The target is an ATP-cone domain-containing protein from Clostridiaceae: MKIIKKDGRIQDLEVEKIKNSIWGASKDSNTIINESDLKILTNRVIKIVTEIRGRDGITSSYEVQAIIIESLYKDGFKRIANAYLRY

The starting binder is an antibody Fv: VH: QVQLVQSGGGLVQPGGSLRVSCAASGFTLSGYYMDWVRQAPGKGFEWVGRSFQMRLYSTTEYAASVRGRFTISRHTSEDLLYLELNTVKTEDTAVYFCAREFLELDSSGSPLDLFEIWGQGTMVTVSS VL: DIQMTQSPSSVSASVGDRVIITCRASQGISSYLAWYQQKPGRAPRLLIYDASTLYSGVPSRFSGRGSGTEFTLTINSLQPEDFATYYCQQFYKLPWTFGGGTKVEIK

The predicted pose of the binder on its target:
């Protein structure tokens, strides 16, 4: 899976970068998220993107961001989702 | 406890219709891929269909044998998954299971699209 | 569609025996294979995923291996509670397909 960054560069989509991005938003919102919930959220984002684009497909930073935000709202992490929106 | 509790089913005549229900307990259906899988008496399993629904994204897939006759739907506020069987045939006689797909990734970061949690099953009998 | 063929269709064995069940795919599926156990009148239970990884709570006497087109489930020391039918399932591509099952009977 590849990702088009906001500056137009193409990179490999890295699971750890998604996980770290959600963790950073958690810290920015002063909301505690446990490792289990973080794993579930991260894995859901990857599953959705892979189903939309295919295993060897190309996604974008904007698409991934939208999926992260909706996943956070769905799981009740409204404060984290709102912090994520400000990026 | 995470579980899937099924209801509905029973006897239906060929060409008739029936609804089978699946209730999530201990988790929210939204954001999970959910499947229907059936098992004819004394036989193995046949995948029936797959559903995913979130506000921005939804998809439904059907096995060729049921496409156009069966419908998968959800009642999101009640955490209910439905299978509507329409224009049923005798070969639709089976125990129908709902299942929640696993949310694990393999070592390469690819999804594992298999069934972690199963409902108890609901018998549907199509007979005159 | 990917056809999954299991063998044997049934086996009769004693407590303590080693049982080996084979599953073959009609095309390469990498390691995208799961094993389920089903007892009479009950829903299936996940045993092994990704061909060889043991699901949480599954006894270590169960093991899986294989890649590509040929896979095995091994029960190293059969216990009375292992009487059941075992199914493989590929999750490489839709439609998801299952093997025909292997019934394990305890003597």
């Amino acid at each position: 899976m590849k990702i088009i960054k906001k500056d137009g560069r193409i990179q490999d989509l890295e699971v750890e970068k998604i996980k770290n991005s959600i963790w950073g938003a958690s810290k920015d919102s002063n909301t505690i998220i446990n490792e289990s919930d973080l794993k579930i959220l991260t894995n859901r984002v990857i599953k959705i993107v892979t189903e939309i684009r295919g295993r060897d497909g190309i996604t974008s930073s904007y698409e991934v961001q939208a999926i992260i935000i909706e996943s956070l709202y769905k799981d009740g992490f409204k404060r984290i989702a709102n912090a994520y929106l400000r990026y | 406890q995470v579980q899937l509790v099924q209801s509905g089913g029973g006897l239906v005549q060929p060409g008739g219709s029936l609804r089978v229900s699946c209730a999530a307990s201990g988790f929210t259906l939204s954001g999970y891929y959910m499947d229907w899988v059936r098992q004819a008496p004394g036989k193995g399993f046949e995948w029936v269909g797959r559903s995913f629904q979130m506000r921005l994204y939804s998809t439904t897939e059907y096995a060729a044998s049921v496409r156009g006759r069966f419908t998968i739907s959800r009642h999101t506020s009640e955490d209910l998954l439905y299978l509507e069987l329409n224009t049923v045939k005798t070969e639709d006689t089976a125990v129908y299971f709902c299942a929640r797909e696993f949310l694990e990734l393999d070592s390469s970061g690819s999804p594992l699209d298999l069934f972690e949690i199963w409902g108890q099953g609901t018998m549907v009998t199509v007979s005159s | 569609d990917i056809q999954m063929t299991q063998s044997p269709s049934s086996v009769s064995a004693s407590v303590g025996d080693r049982v080996i069940i084979t599953c073959r795919a009609s095309q390469g599926i990498s390691s995208y294979l799961a094993w389920y156990q089903q007892k009479p009148g009950r829903a299936p239970r996940l045993l092994i995923y990704d061909a060889s990884t043991l699901y949480s709570g599954v006894p270590s006497r169960f093991s899986g291996r294989g890649s590509g087109t040929e896979f095995t489930l091994t029960i190293n020391s059969l216990q009375p509670e292992d009487f059941a039918t075992y199914y493989c399932q590929q999750f490489y591509k839709l439609p998801w397909t299952f093997g025909g099952g292997t019934k394990v009977e305890i003597k």

The site is mostly helical. The heavy chain (HC) lies across the target's Asn43, Arg44, Lys47, Ile48 and Glu51 and extends to Glu70 and Lys74, while the light chain (LC) meets a loop at Arg55. Binder residues are marked HC or LC and numbered sequentially along each chain; unmarked residues are the target's. All structures and binding outcomes here are computed, not measured. Each variant is built on the incumbent, the best design so far, and compared with it.

The first variant is HC p.Tyr32Leu, in CDR-H1, where the tyrosine only grazes Ile40 and Arg44. The change is predicted to be deleterious. Leucine makes no steady contact, so the ring may help through its reach or by supporting the loop.

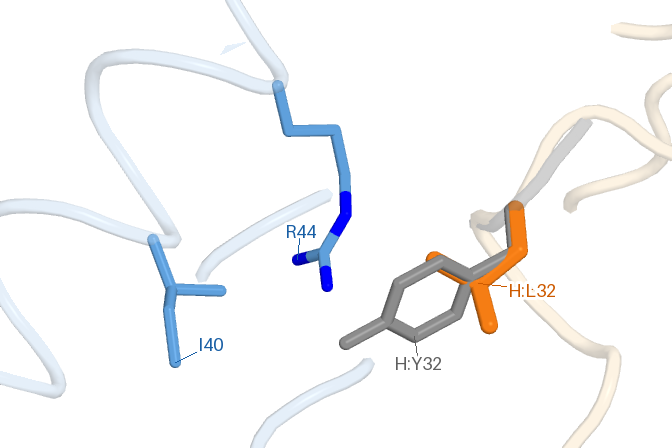
HC p.Tyr32Leu beside the target's Ile40 and Arg44, with the old side chain gray, the new one orange and target residues blue. In every panel, a dashed line is a polar contact in that particular model; some don't hold up in repeat predictions, and the text doesn't count them.

Next comes HC p.Gly31Arg + p.Glu104Asp + p.Gly109Leu. HC Gly31 makes a backbone hydrogen bond to Arg44, HC Glu104 forms a salt bridge with Lys39, and HC Gly109 brushes Val15 and Ile46. Computed binding goes down sharply. The variant cannot be placed reliably, and no single change can be blamed. Added positive charge near Arg44, a shorter reach to Lys39 and crowding in CDR-H3 are all possible causes.

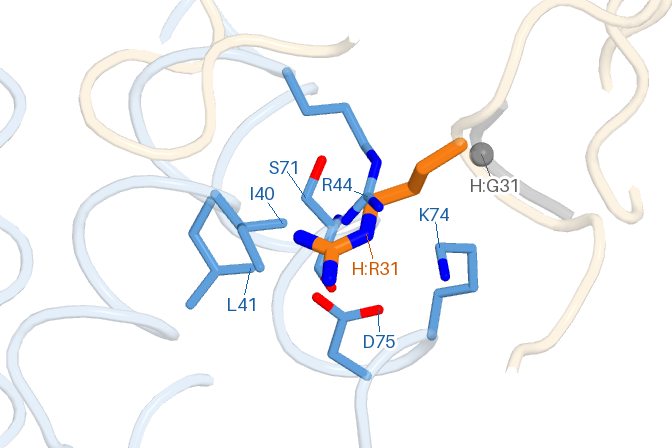
HC p.Gly31Arg, laid onto the earlier design's pose, with Ile40, Leu41, Arg44, Ser71, Lys74 and Asp75.

HC p.Gln53Asp replaces a CDR-H2 glutamine that has no steady contact with the target. It is predicted to be neutral. The aspartate also finds no partner, which probably explains why its charge matters little. The starting design remains the incumbent.

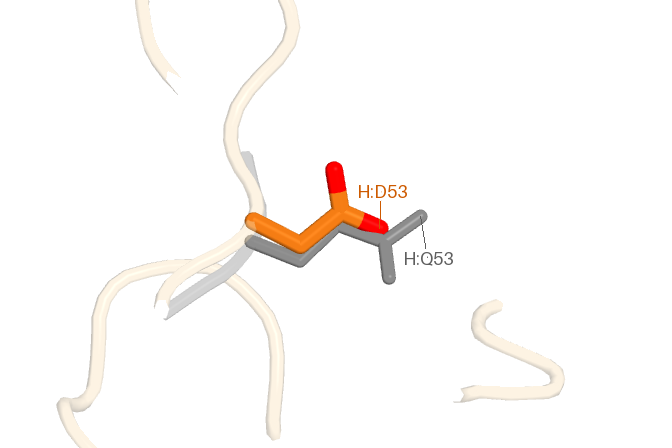
HC p.Gln53Asp, with no target residue close enough to draw.

HC p.Phe52Trp enlarges the neighboring ring, which rests against Ile48. Predicted affinity decreases. Tryptophan keeps that contact and adds Arg44, so touching more of the target is not enough. The larger ring may fit this space less comfortably.

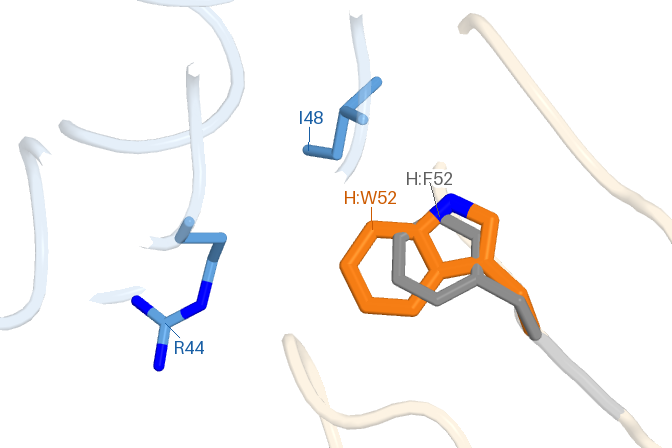
HC p.Phe52Trp with Arg44 and Ile48.

In CDR-H3, HC p.Leu105Asn alters a leucine nestled against Val15, Asn43 and Ile46. This is predicted to impair binding. The new contacts are uncertain, but a polar amide is probably a poor substitute for leucine on a largely hydrophobic patch.

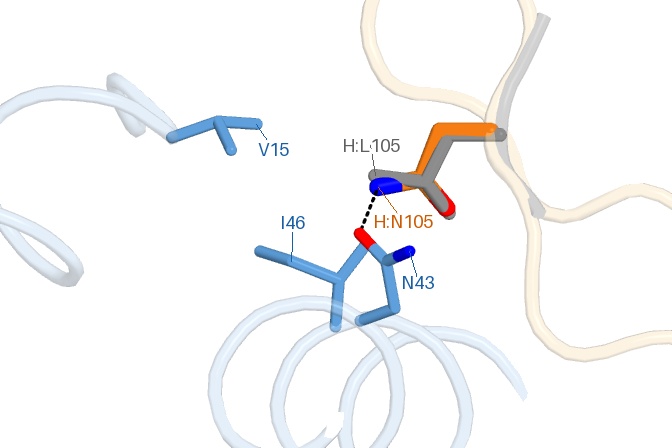
HC p.Leu105Asn with Val15, Asn43 and Ile46.

LC p.Tyr92Phe removes the hydroxyl from a CDR-L3 tyrosine in glancing contact with Arg55. Computed binding stays about level, and the change is not kept. Phenylalanine touches Arg55 just as lightly, suggesting that the hydroxyl contributes little.

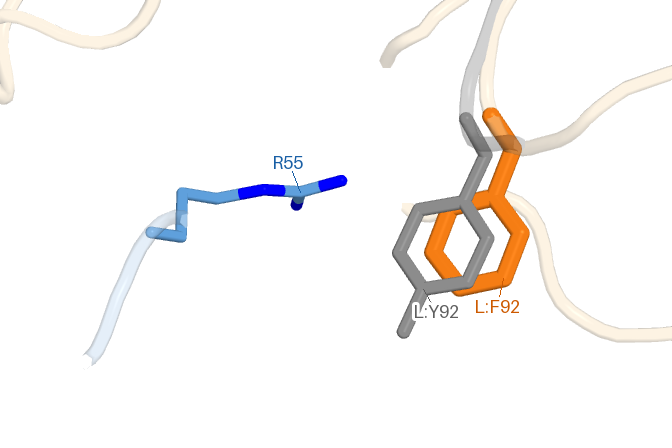
LC p.Tyr92Phe beside Arg55.

The next variant combines HC p.Gly31Trp + HC p.Gln53Asp + LC p.Phe91Tyr. Of the old residues, only the glycine engages the target steadily, through its backbone bond to Arg44. The variant is superior by the score and becomes the incumbent, with all three changes carried forward. HC Trp31 keeps the Arg44 bond, lies against Asp37, Ile40 and Asp75, and hydrogen-bonds to Asp75. HC Asp53 gains a backbone hydrogen bond with Lys74, and LC Tyr91 gains one with Arg55. Tryptophan plausibly covers surface that glycine leaves bare, but the credit belongs to the set. The aspartate was neutral alone, and neither of the other changes is isolated.

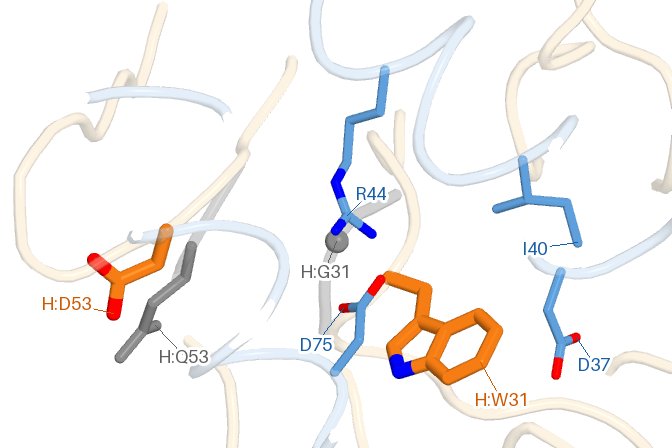
HC p.Gly31Trp + p.Gln53Asp, with the old binder laid onto the new pose, beside Asp37, Ile40, Arg44 and Asp75.

HC p.Ser30Thr adds a methyl group to a serine that makes a backbone hydrogen bond with Lys74. Predicted affinity decreases steeply. Threonine loses the bond, and the adjacent HC Trp31 shifts toward Lys74, giving up Asp37, Ile40 and its hydrogen bond to Arg44. Branching so close to the backbone probably disturbs the way CDR-H1 sits.

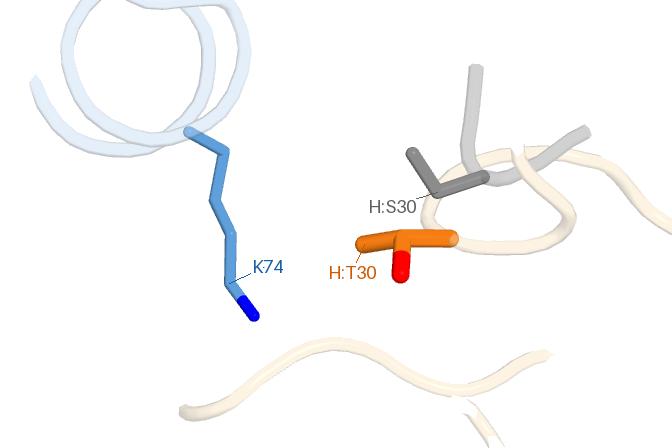
HC p.Ser30Thr beside Lys74.

HC p.Leu103Ala trims a leucine that touches Ile40, Asn43 and Arg44 and makes a backbone hydrogen bond to Asn43. The change is predicted to be neutral, so the incumbent stands. Alanine gives up the packing but keeps the bond, and HC Thr59 picks up Glu51. Either the leucine side chain adds little, or adjustments elsewhere compensate.

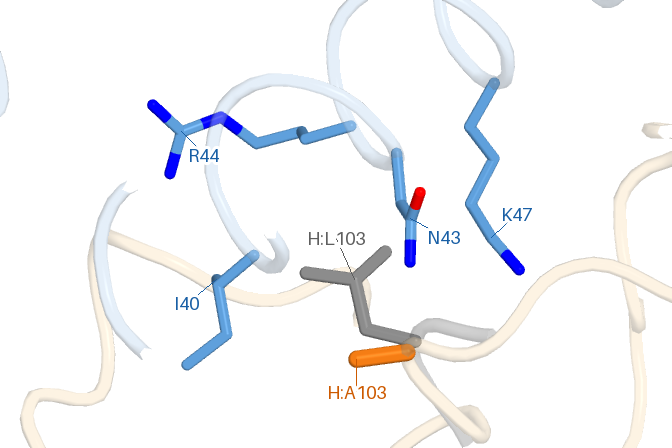
HC p.Leu103Ala with Ile40, Asn43, Arg44 and Lys47.

Farther along CDR-H3, HC p.Pro111Gln replaces a proline that sits against Lys47 and Thr50. This variant is far inferior by the score. Glutamine touches the same residues, so the contacts do not explain the drop. Proline restricts the backbone and may hold this long loop in a useful shape.

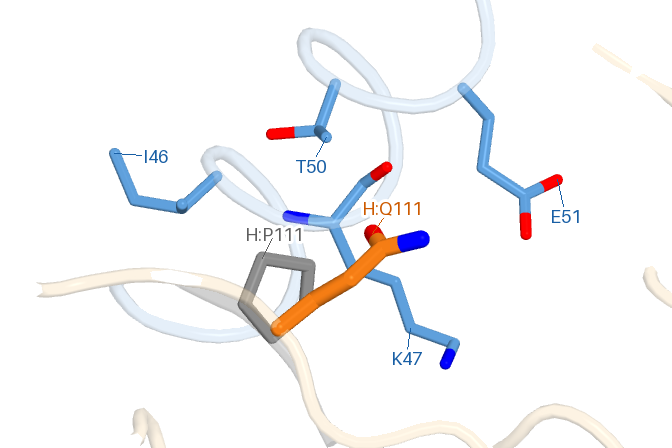
HC p.Pro111Gln with Ile46, Lys47, Thr50 and Glu51.

LC p.Tyr32Thr shortens the CDR-L1 residue whose ring lies against Arg55. Computed binding goes down. Threonine hardly reaches the arginine, and the backbone hydrogen bonds linking LC Tyr91 and LC Tyr92 to Arg55 disappear. Aromatic rings pair well with arginine's flat, charged end, and this one may position it for its other partners.

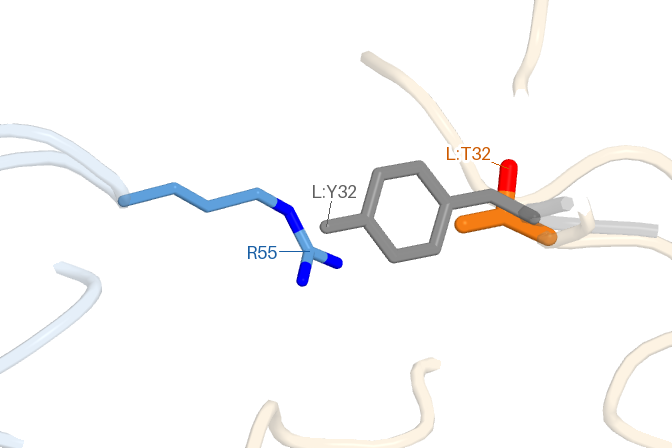
LC p.Tyr32Thr beside Arg55.

HC p.Phe52Ile returns to the CDR-H2 phenylalanine, which now contacts Arg44, Ile48 and Lys74. The change is predicted to be deleterious. Isoleucine retains only a faint touch on Arg44. HC Asp53 gains a salt bridge with Lys74, but both it and HC Ser30 lose their backbone bonds to that lysine. Taken with the tryptophan result, this suggests a space suited to phenylalanine's size and flat shape.

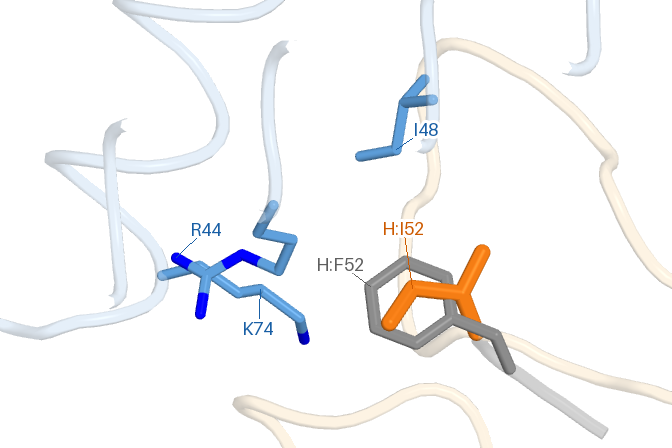
HC p.Phe52Ile with Arg44, Ile48 and Lys74.

HC p.Asp113Trp replaces a CDR-H3 aspartate that forms a salt bridge with Lys47 but also lies near the like-charged Glu51. It is predicted to improve binding, and the variant takes over as incumbent. Tryptophan spreads across Lys47, Thr50 and Arg55. Broader packing and relief from repulsion probably outweigh the lost salt bridge, especially as HC Glu101 still pairs with Lys47.

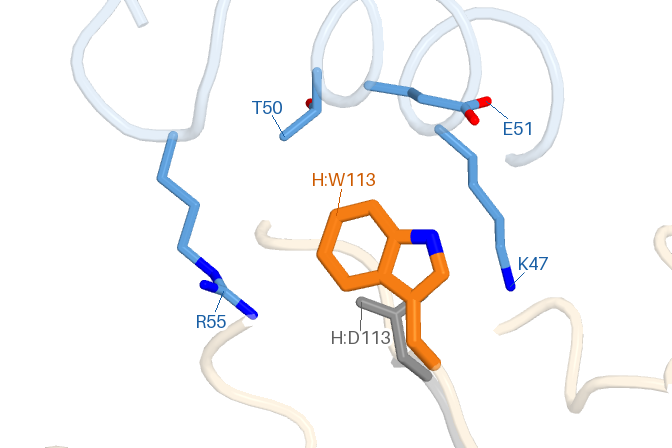
HC p.Asp113Trp with Lys47, Thr50, Glu51 and Arg55.

LC p.Tyr92Gln removes the ring from a residue that now makes a backbone hydrogen bond with Arg55. Predicted affinity is essentially unchanged, and the tyrosine stays. Glutamine keeps the bond. As phenylalanine was also tolerated, the side chain here seems to matter little.

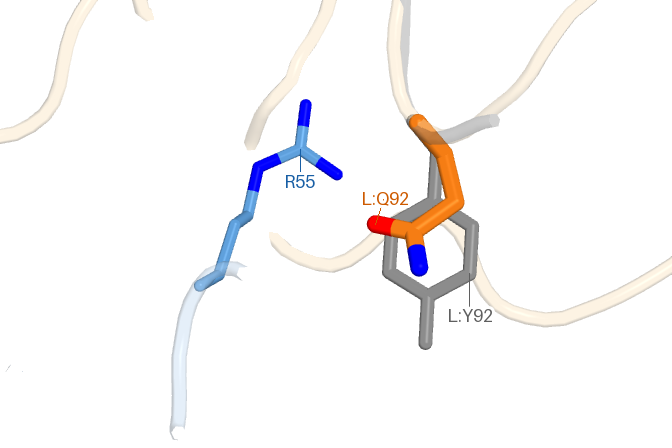
LC p.Tyr92Gln beside Arg55.

LC p.Trp96Phe shrinks a CDR-L3 residue with no steady target contact. The change is predicted to be beneficial and is kept. Phenylalanine makes no steady contact either, but HC Pro111 gains Ile46, and HC Trp113 trades Arg55 for Glu51. The effect is presumably indirect: this position usually lies where the two chains meet, and a smaller ring may let CDR-H3 settle differently.

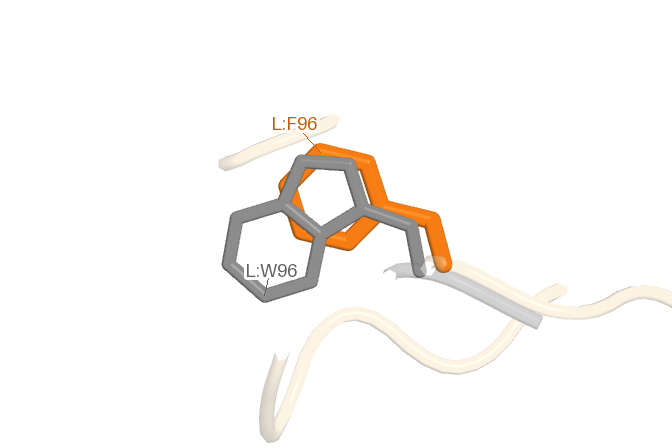
LC p.Trp96Phe, with no target residue near enough to be shown.

The best design overall carries HC p.Gly31Trp + p.Gln53Asp + p.Asp113Trp and LC p.Phe91Tyr + p.Trp96Phe. Its predicted binding is far better than that of the start, and its interface is modelled with confidence.

Its sequences are: VH: QVQLVQSGGGLVQPGGSLRVSCAASGFTLSWYYMDWVRQAPGKGFEWVGRSFDMRLYSTTEYAASVRGRFTISRHTSEDLLYLELNTVKTEDTAVYFCAREFLELDSSGSPLWLFEIWGQGTMVTVSS VL: DIQMTQSPSSVSASVGDRVIITCRASQGISSYLAWYQQKPGRAPRLLIYDASTLYSGVPSRFSGRGSGTEFTLTINSLQPEDFATYYCQQYYKLPFTFGGGTKVEIK

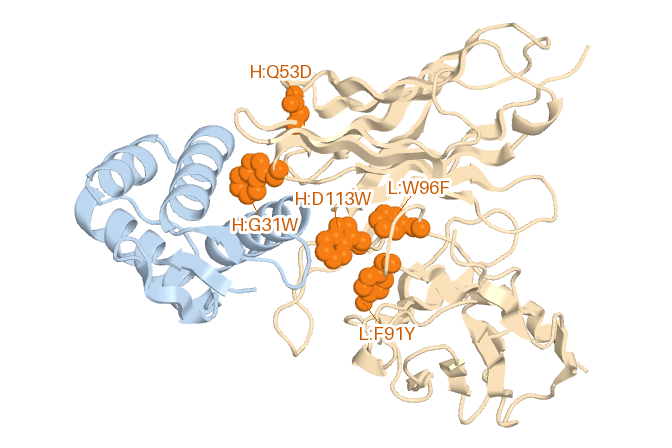
The final complex, with the target pale blue, the binder pale orange and the side chains that differ from the start as orange spheres.

The predictions favor a binder that covers this charged helical face with well-fitted rings. These include phenylalanine at HC 52 over Ile48, tryptophan at HC 113 over Lys47, Thr50 and Glu51, and tyrosine at LC 32 against Arg55. Tryptophan at HC 31, beside Ile40 and Asp75, is supported only as part of a combination. The predictions also favor a small serine at HC 30 by Lys74, a hydrophobic leucine at HC 105 on Val15 and Ile46, proline at HC 111, and phenylalanine over tryptophan at LC 96.

Salt bridges from HC Glu101 to Lys47, HC Glu104 to Lys39 and HC Arg50 to Glu51 are present in both the starting and final designs, though none is tested alone. HC 103 and LC 92, which make backbone hydrogen bonds, tolerate the substitutions tried. The predictions argue against branching at HC 30, a larger ring or an aliphatic side chain at HC 52, a polar residue at HC 105 and an acid at HC 113 next to Glu51. They also disfavor giving up HC Pro111 or the tyrosine ring at position 32 of either chain.